Engineer: How does a small binder cover exposed aromatic rings while satisfying the polar and charged groups around them? That is the problem at this site on a ketosteroid isomerase-like protein from Sphingobacterium.

The target: MENQIENQIAEVLKGYALAINDAQTASIAAFYSEEGLFMPEGFKTLTKQDLSPEKSSNFLRKTDFKIEYTIEKIEVEENFAFVSATAKTSKKESATNDAVMKQTRDLFVLRKEEGSWKIYRYIFNNSTSHII

The starting 72-residue minibinder: GDLEKFEIFLEKLRLFYDDEEYKEAKKKAKELFKEAGGRVSSLLDILKKVGLSNFDIYLFKFFYPDLFKYSR

Here is the predicted structure of the unmutated complex.
Amino acid sequence: MENQIENQIAEVLKGYALAINDAQTASIAAFYSEEGLFMPEGFKTLTKQDLSPEKSSNFLRKTDFKIEYTIEKIEVEENFAFVSATAKTSKKESATNDAVMKQTRDLFVLRKEEGSWKIYRYIFNNSTSHII
Amino acid sequence: GDLEKFEIFLEKLRLFYDDEEYKEAKKKAKELFKEAGGRVSSLLDILKKVGLSNFDIYLFKFFYPDLFKYSR
Repeated sequence: MENQIENQIAEVLKGYALAINDAQTASIAAFYSEEGLFMPEGFKTLTKQDLSPEKSSNFLRKTDFKIEYTIEKIEVEENFAFVSATAKTSKKESATNDAVMKQTRDLFVLRKEEGSWKIYRYIFNNSTSHII
Repeated sequence: GDLEKFEIFLEKLRLFYDDEEYKEAKKKAKELFKEAGGRVSSLLDILKKVGLSNFDIYLFKFFYPDLFKYSR
């Protein structure tokens, strides 16, 4: 039973990453609760409405942007889930073939709503550009 | 300098548009920069006024934060 719930939660994060990796940013807001908040380091908090752009991002497509989550812990309490993860992101810089790589520590809080898990809070920090 | 940073800003801004959209965004950014007295302290305000979604504005700041750091 817990493994089924944890699998559902992992699939939400996987779907979220796939939408970004396919540059389908117009669809990412659907992963969020109506009261959901995206809290990126160094930027203002964005609401679900703020994440509902009219079109997908050219930047994600032009730079071949990729994000991959590694889930480190899932804790489920009633209708909430707390996910500790790391994210590895990459993009290509147009002047070189080299990828620009970043890594973050990520916390998701998901809330079960009408049979599905939605992102209620998503925050990350520690975006470093150097490896060791 | 301020003008050098603005040219870099325009270079990165291009990544967020197709070629036709960029022509208009670049024109608007140059007008706003001139209206602001050519100061790089205006770049965040300009970024908010050139037709990018909030998600794209976040991406710009996430990858190019040094463009918004300045000394007076």

Analyst: All structures and binding effects here come from computational prediction, not laboratory measurement.

Engineer: Binder Asp56, in helix 4, hydrogen-bonds to target Ser57. What does p.Asp56Lys do?

Analyst: Predicted affinity decreases sharply, and no reliable binding arrangement emerges. A long, positive side chain probably cannot replace this short hydrogen-bond acceptor.

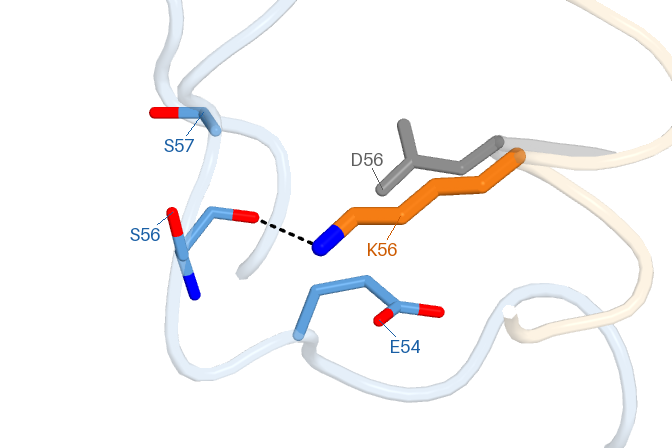
Binder p.Asp56Lys, old side chain gray and new orange, with target Glu54, Ser56 and Ser57 in blue. Only one of the repeated predictions is pictured each time, with dashes for its possible hydrogen bonds; the text counts only contacts that most of the models share.

Engineer: And p.Tyr17Glu, p.Lys61Tyr and p.Phe62Asp? Binder loop residue Tyr17 bonds through its backbone to target Lys62; in helix 4, Lys61 touches target Phe43, and Phe62 meets target Lys102 and Phe124.

Analyst: The combination is predicted to be tolerated, about level, so the baseline stays. Glu17 keeps the bond, Tyr61 adds one to target Gly42's backbone, and Asp62 forms a salt bridge with Lys102. Polar gains may offset lost packing.

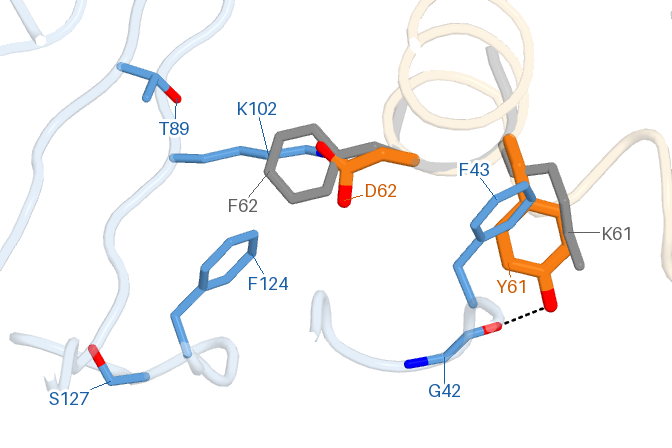
Binder p.Phe62Asp and p.Lys61Tyr with target Gly42, Phe43, Lys102 and Phe124.

Engineer: What about p.Tyr17Asp, p.Asp18Trp and p.Tyr64Asn? Beside Tyr17's backbone bond, binder Asp18 grazes target Asn58 and Lys62, while loop residue Tyr64 touches target Phe59 and hydrogen-bonds to Lys91.

Analyst: This comes out far behind in the prediction, without a dependable pose. Losing Tyr64's ring could matter, but the mutations cannot be separated.

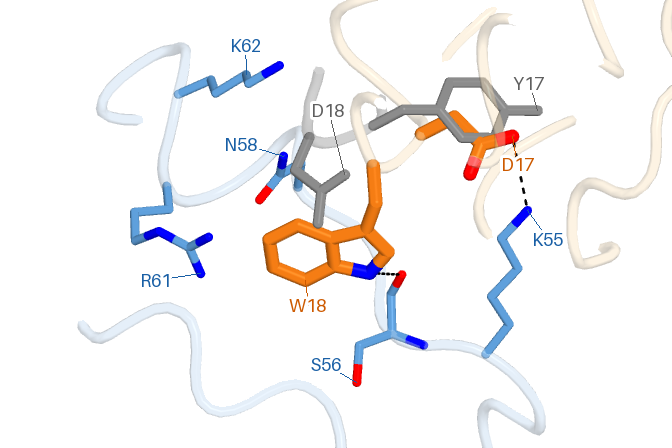
Binder p.Tyr17Asp and p.Asp18Trp with target Asn58, Arg61 and Lys62.

Engineer: Suppose p.Tyr17Asp accompanies p.Lys12His and p.Leu15Trp. In binder helix 1, Lys12 pairs with target Glu93, and Leu15 meets target Phe59 through packing and a backbone hydrogen bond.

Analyst: The predicted effect is strongly negative, and the binder's placement becomes uncertain. Tryptophan may crowd Phe59 while histidine weakens the charge pair.

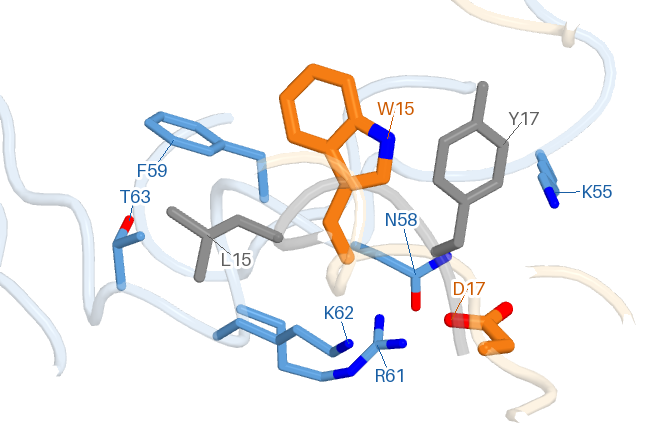
Binder p.Leu15Trp and p.Tyr17Asp, overlaid on the earlier pose, with target Phe59 and Lys62.

Engineer: How does p.Arg14Gln fare? Binder Arg14, in helix 1, makes a backbone hydrogen bond to target Lys62.

Analyst: Predicted affinity increases, making this the baseline. Gln14 keeps the same bond, so the contacts do not explain the gain.

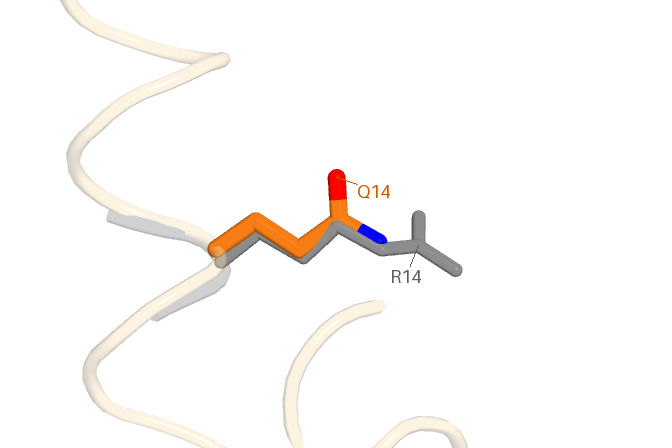
Binder p.Arg14Gln, with no target residue near enough to draw.

Engineer: Next come p.Leu15Tyr and p.Phe16Leu. Both original residues lie against target Phe59, and Phe16 has a backbone bond to target Asn58.

Analyst: The pair is predicted to destabilize the complex greatly. Tyr15 additionally reaches target Thr63, while Leu16 loses the Asn58 bond. Both still touch Phe59, perhaps with a poorer fit.

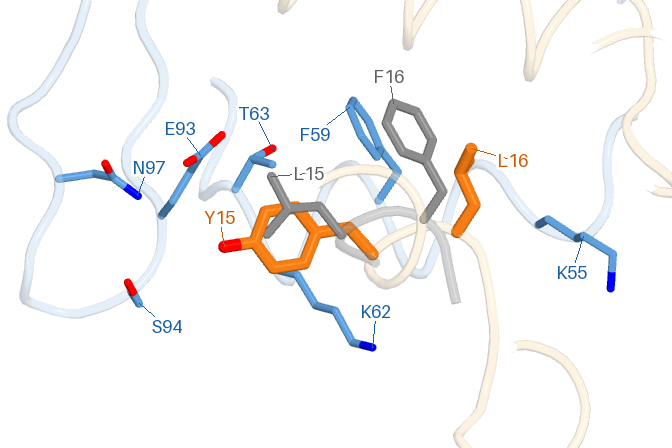
Binder p.Leu15Tyr and p.Phe16Leu with target Phe59 and Thr63.

Engineer: What of p.Tyr17Phe with p.Phe63Tyr? Tyr17 has its backbone bond, and binder Phe63, in helix 4, sits among target Phe59, Phe65, Lys91 and Lys102.

Analyst: They come out ahead in the prediction and join the baseline. Phe17 keeps the bond. Tyr63 retains its neighbors, adds target Val100 and hydrogen-bonds to target Thr89. That hydroxyl plausibly helps, though binder Asp19 also gains a salt bridge to target Lys62, and neither mutation is isolated.

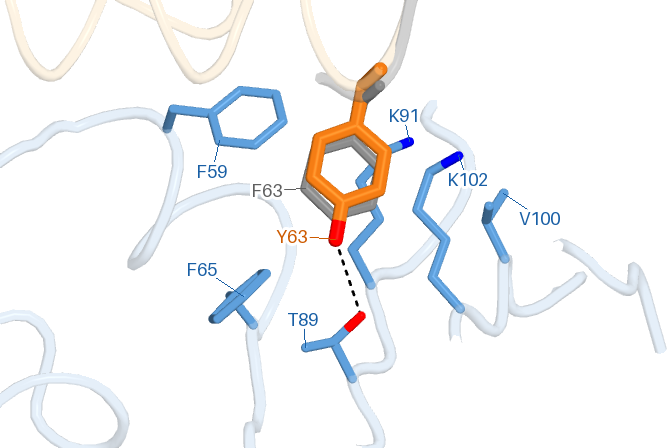
Binder p.Phe63Tyr with target Phe59, Phe65, Thr89 and Val100.

Engineer: Now take p.Phe16Asp and p.Asp56Gly, replacing a ring against target Phe59 and the partner of target Ser57.

Analyst: They are predicted to be very damaging. Both new residues merely brush the target, suggesting that lost packing and hydrogen bonding go uncompensated.

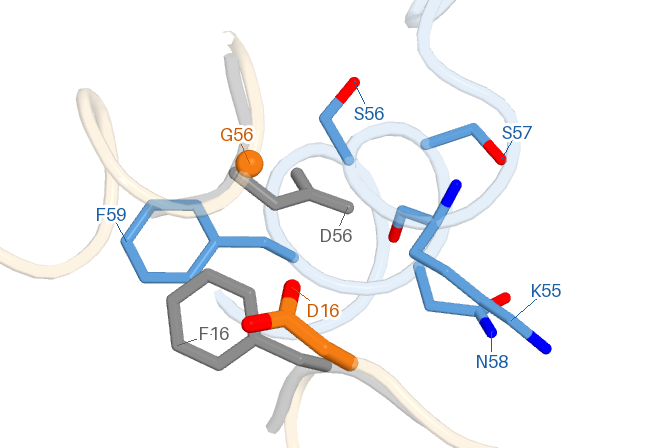
Binder p.Phe16Asp and p.Asp56Gly with target Ser56, Ser57 and Phe59.

Engineer: And p.Phe16Leu, p.Ile57Phe and p.Tyr58Gln? Phe16 touches target Phe59; in helix 4, Ile57 touches target Phe43, and Tyr58 nestles among target Phe38, Pro40, Phe43 and Phe124.

Analyst: Predicted affinity decreases. Leu16 and Phe57 keep their partners, but Gln58 loses Phe124. Glutamine probably fills this aromatic hollow less well.

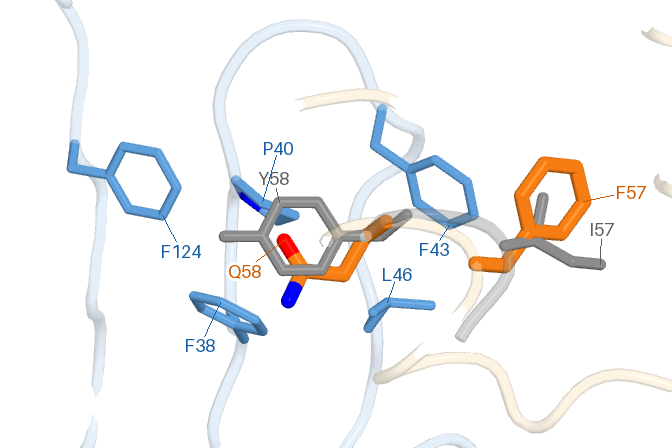
Binder p.Tyr58Gln and p.Ile57Phe with target Phe38, Pro40, Phe43 and Phe124.

Engineer: What happens with p.Asp56Thr alone, at the hydrogen bond to target Ser57?

Analyst: It falls far behind in the prediction. Thr56 rests against target Lys55 and Ser56 without that bond, and binder Leu59 loses target Phe59 and Leu60. Aspartate may help seat the helix.

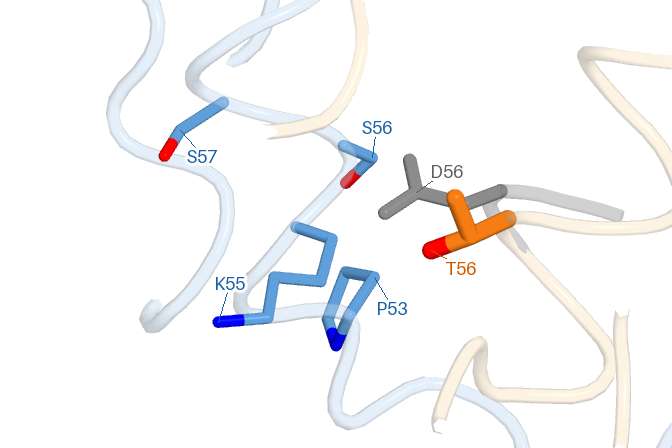
Binder p.Asp56Thr with target Lys55, Ser56 and Ser57.

Engineer: This round has p.Glu11Gly and p.Phe55Pro. Binder Glu11, in helix 1, skims target Ser94; Phe55, in helix 4, contacts target Thr25, Ile28, Phe38 and Leu51.

Analyst: A large decrease in affinity is predicted, with no trustworthy pose. Proline removes the ring, and either mutation could disturb its helix.

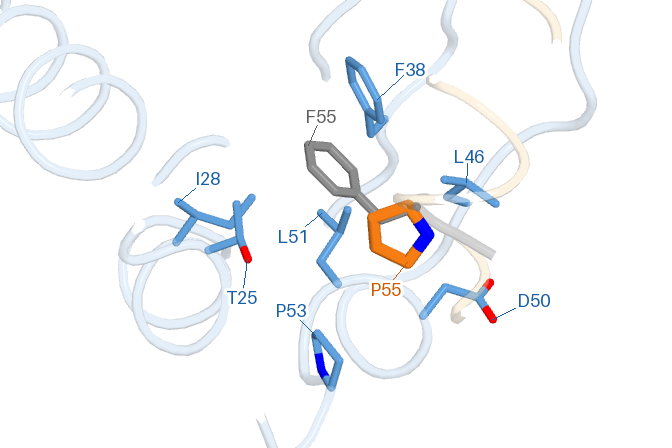
Binder p.Phe55Pro, overlaid on the earlier pose, with target Thr25, Ile28, Phe38 and Leu51.

Engineer: How about p.Lys12Leu, p.Leu59Gln and p.Tyr63Phe? Their current target partners are, respectively, Glu93, the Phe59 and Leu60 patch, and the Thr89 pocket.

Analyst: The predicted effect is severely negative. The Glu93 salt bridge, Leu60 contact and Thr89 bond all vanish, and each loss may contribute.

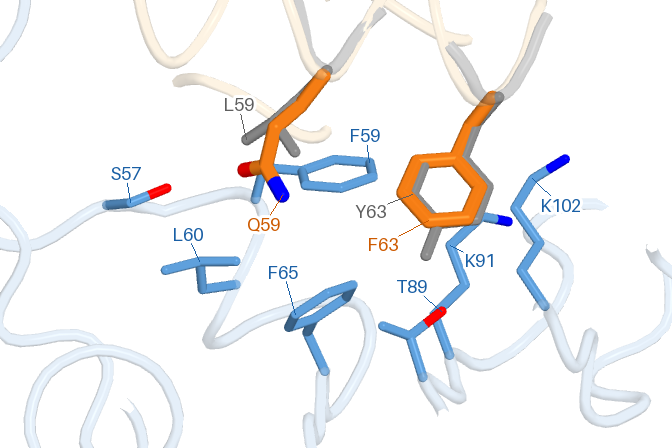
Binder p.Tyr63Phe and p.Leu59Gln with target Phe59, Leu60 and Thr89.

Engineer: And p.Asp56Ser, p.Leu59Phe and p.Lys61His? The originals bond to target Ser57, cover target Phe59 and Leu60, and touch target Phe43, respectively.

Analyst: Predicted affinity decreases steeply. Ser56 loses the bond, the new phenylalanine also reaches target Phe65, and His61 keeps Phe43. Losing aspartate is again a plausible cause, though added bulk may contribute.

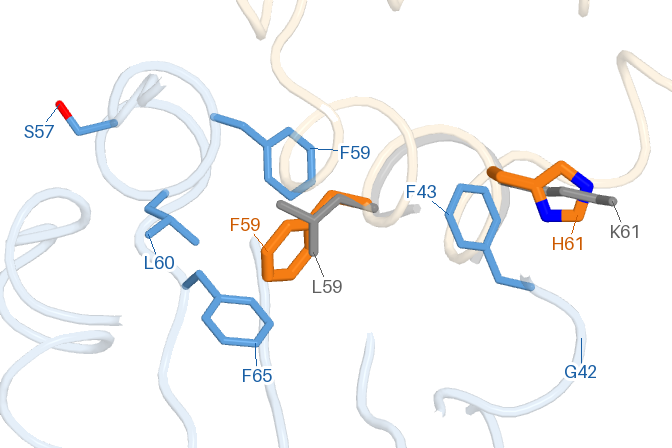
Binder p.Leu59Phe and p.Lys61His with target Phe43, Phe59, Leu60 and Phe65.

Engineer: Consider p.Gln14Arg, p.Phe55Tyr and p.Phe62Arg. Binder Gln14 has its backbone bond to target Lys62, Phe55 occupies the pocket around target Ile28, and Phe62 touches target Lys102, Phe124 and Ser127.

Analyst: The set is predicted to be advantageous and becomes the baseline. Arg14 keeps the bond, and Tyr55 stays in the pocket but loses target Leu51. Arg62 retains Lys102 and Phe124 and hydrogen-bonds to target Asn126. Since glutamine was earlier favored at 14, the gain probably arises at 55 or 62.

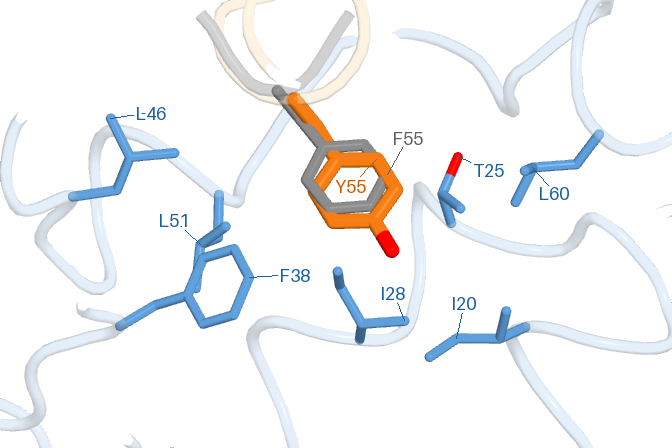
Binder p.Phe55Tyr with target Thr25, Ile28, Phe38 and Leu51.

Engineer: What follows from p.Arg14Lys, p.Asp18Ala and p.Tyr58Asp? Binder Arg14 bonds to target Lys62, Asp18 only grazes the target, and Tyr58 fills the aromatic hollow.

Analyst: They are predicted to destabilize the complex severely. Contacts at 14 and 18 persist, but Asp58 loses target Phe38 and Phe124. A short, charged group likely suits those nonpolar walls poorly.

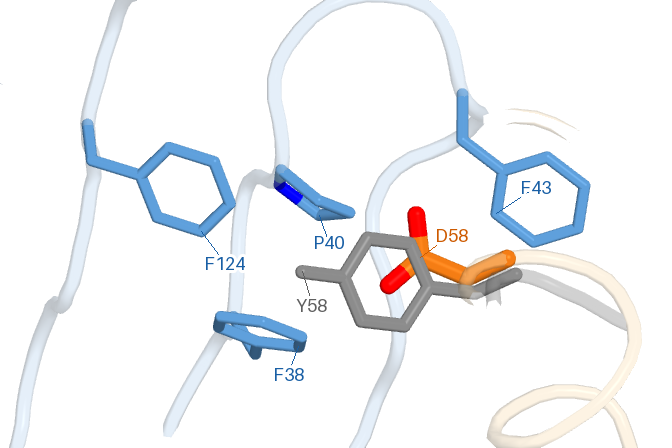
Binder p.Tyr58Asp with target Phe38, Pro40, Phe43 and Phe124.

Engineer: And p.Arg14Ala, p.Ile57Met and p.Leu59Ile? Their target partners are Lys62, Phe43, and the Phe59 and Leu60 patch.

Analyst: This comes out behind in the prediction. Those partners remain, but binder Asn54, Tyr63 and Tyr64 lose hydrogen bonds to target Asp50, Thr89 and Lys91. Altered side-chain shapes may shift helix 4.

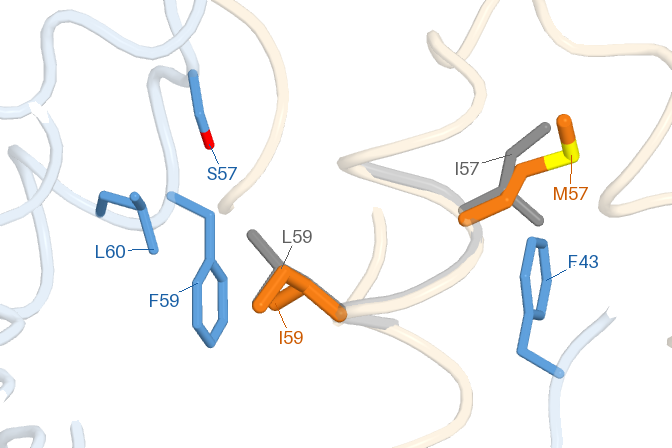
Binder p.Leu59Ile and p.Ile57Met with target Phe43, Phe59 and Leu60.

Engineer: Which design leads overall?

Analyst: The one carrying p.Tyr17Phe, p.Phe55Tyr, p.Phe62Arg and p.Phe63Tyr, with arginine restored at 14. It comes out far ahead of the start in the prediction, with a confidently modelled interface.

Its sequence: GDLEKFEIFLEKLRLFFDDEEYKEAKKKAKELFKEAGGRVSSLLDILKKVGLSNYDIYLFKRYYPDLFKYSR

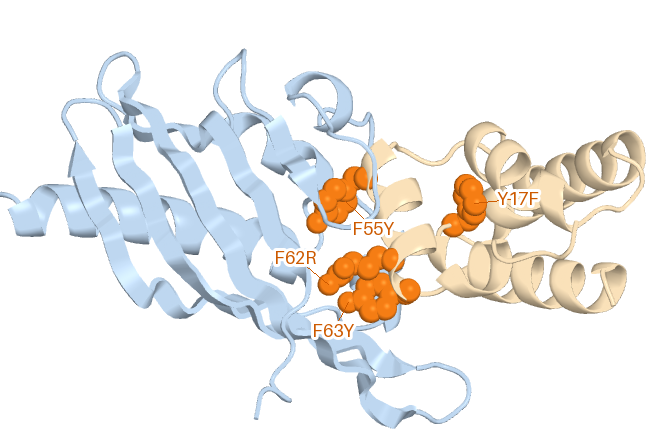
The final complex, target pale blue and binder pale orange, with side chains differing from the start as orange spheres.

Engineer: So what does this target want from a binder?

Analyst: The predictions favor a helix 4 that combines packing with well-placed hydrogen bonds: aromatic rings at binder positions 55 and 58, aspartate at 56 for target Ser57, leucine at 59, and tyrosine at 63 for target Thr89. Binder positions 61 and 62 appear more permissive, with Arg62 reaching target Asn126. Binder Leu15, Phe16 and Tyr64 surround target Phe59, while binder Lys12 and Glu21 pair with target Glu93 and Lys55.

They disfavor replacing Asp56, the clearest lesson because single mutations isolate it. Combined mutations also argue against glutamine or aspartate at 58, proline at 55, and reshaping positions 15, 16 or 59.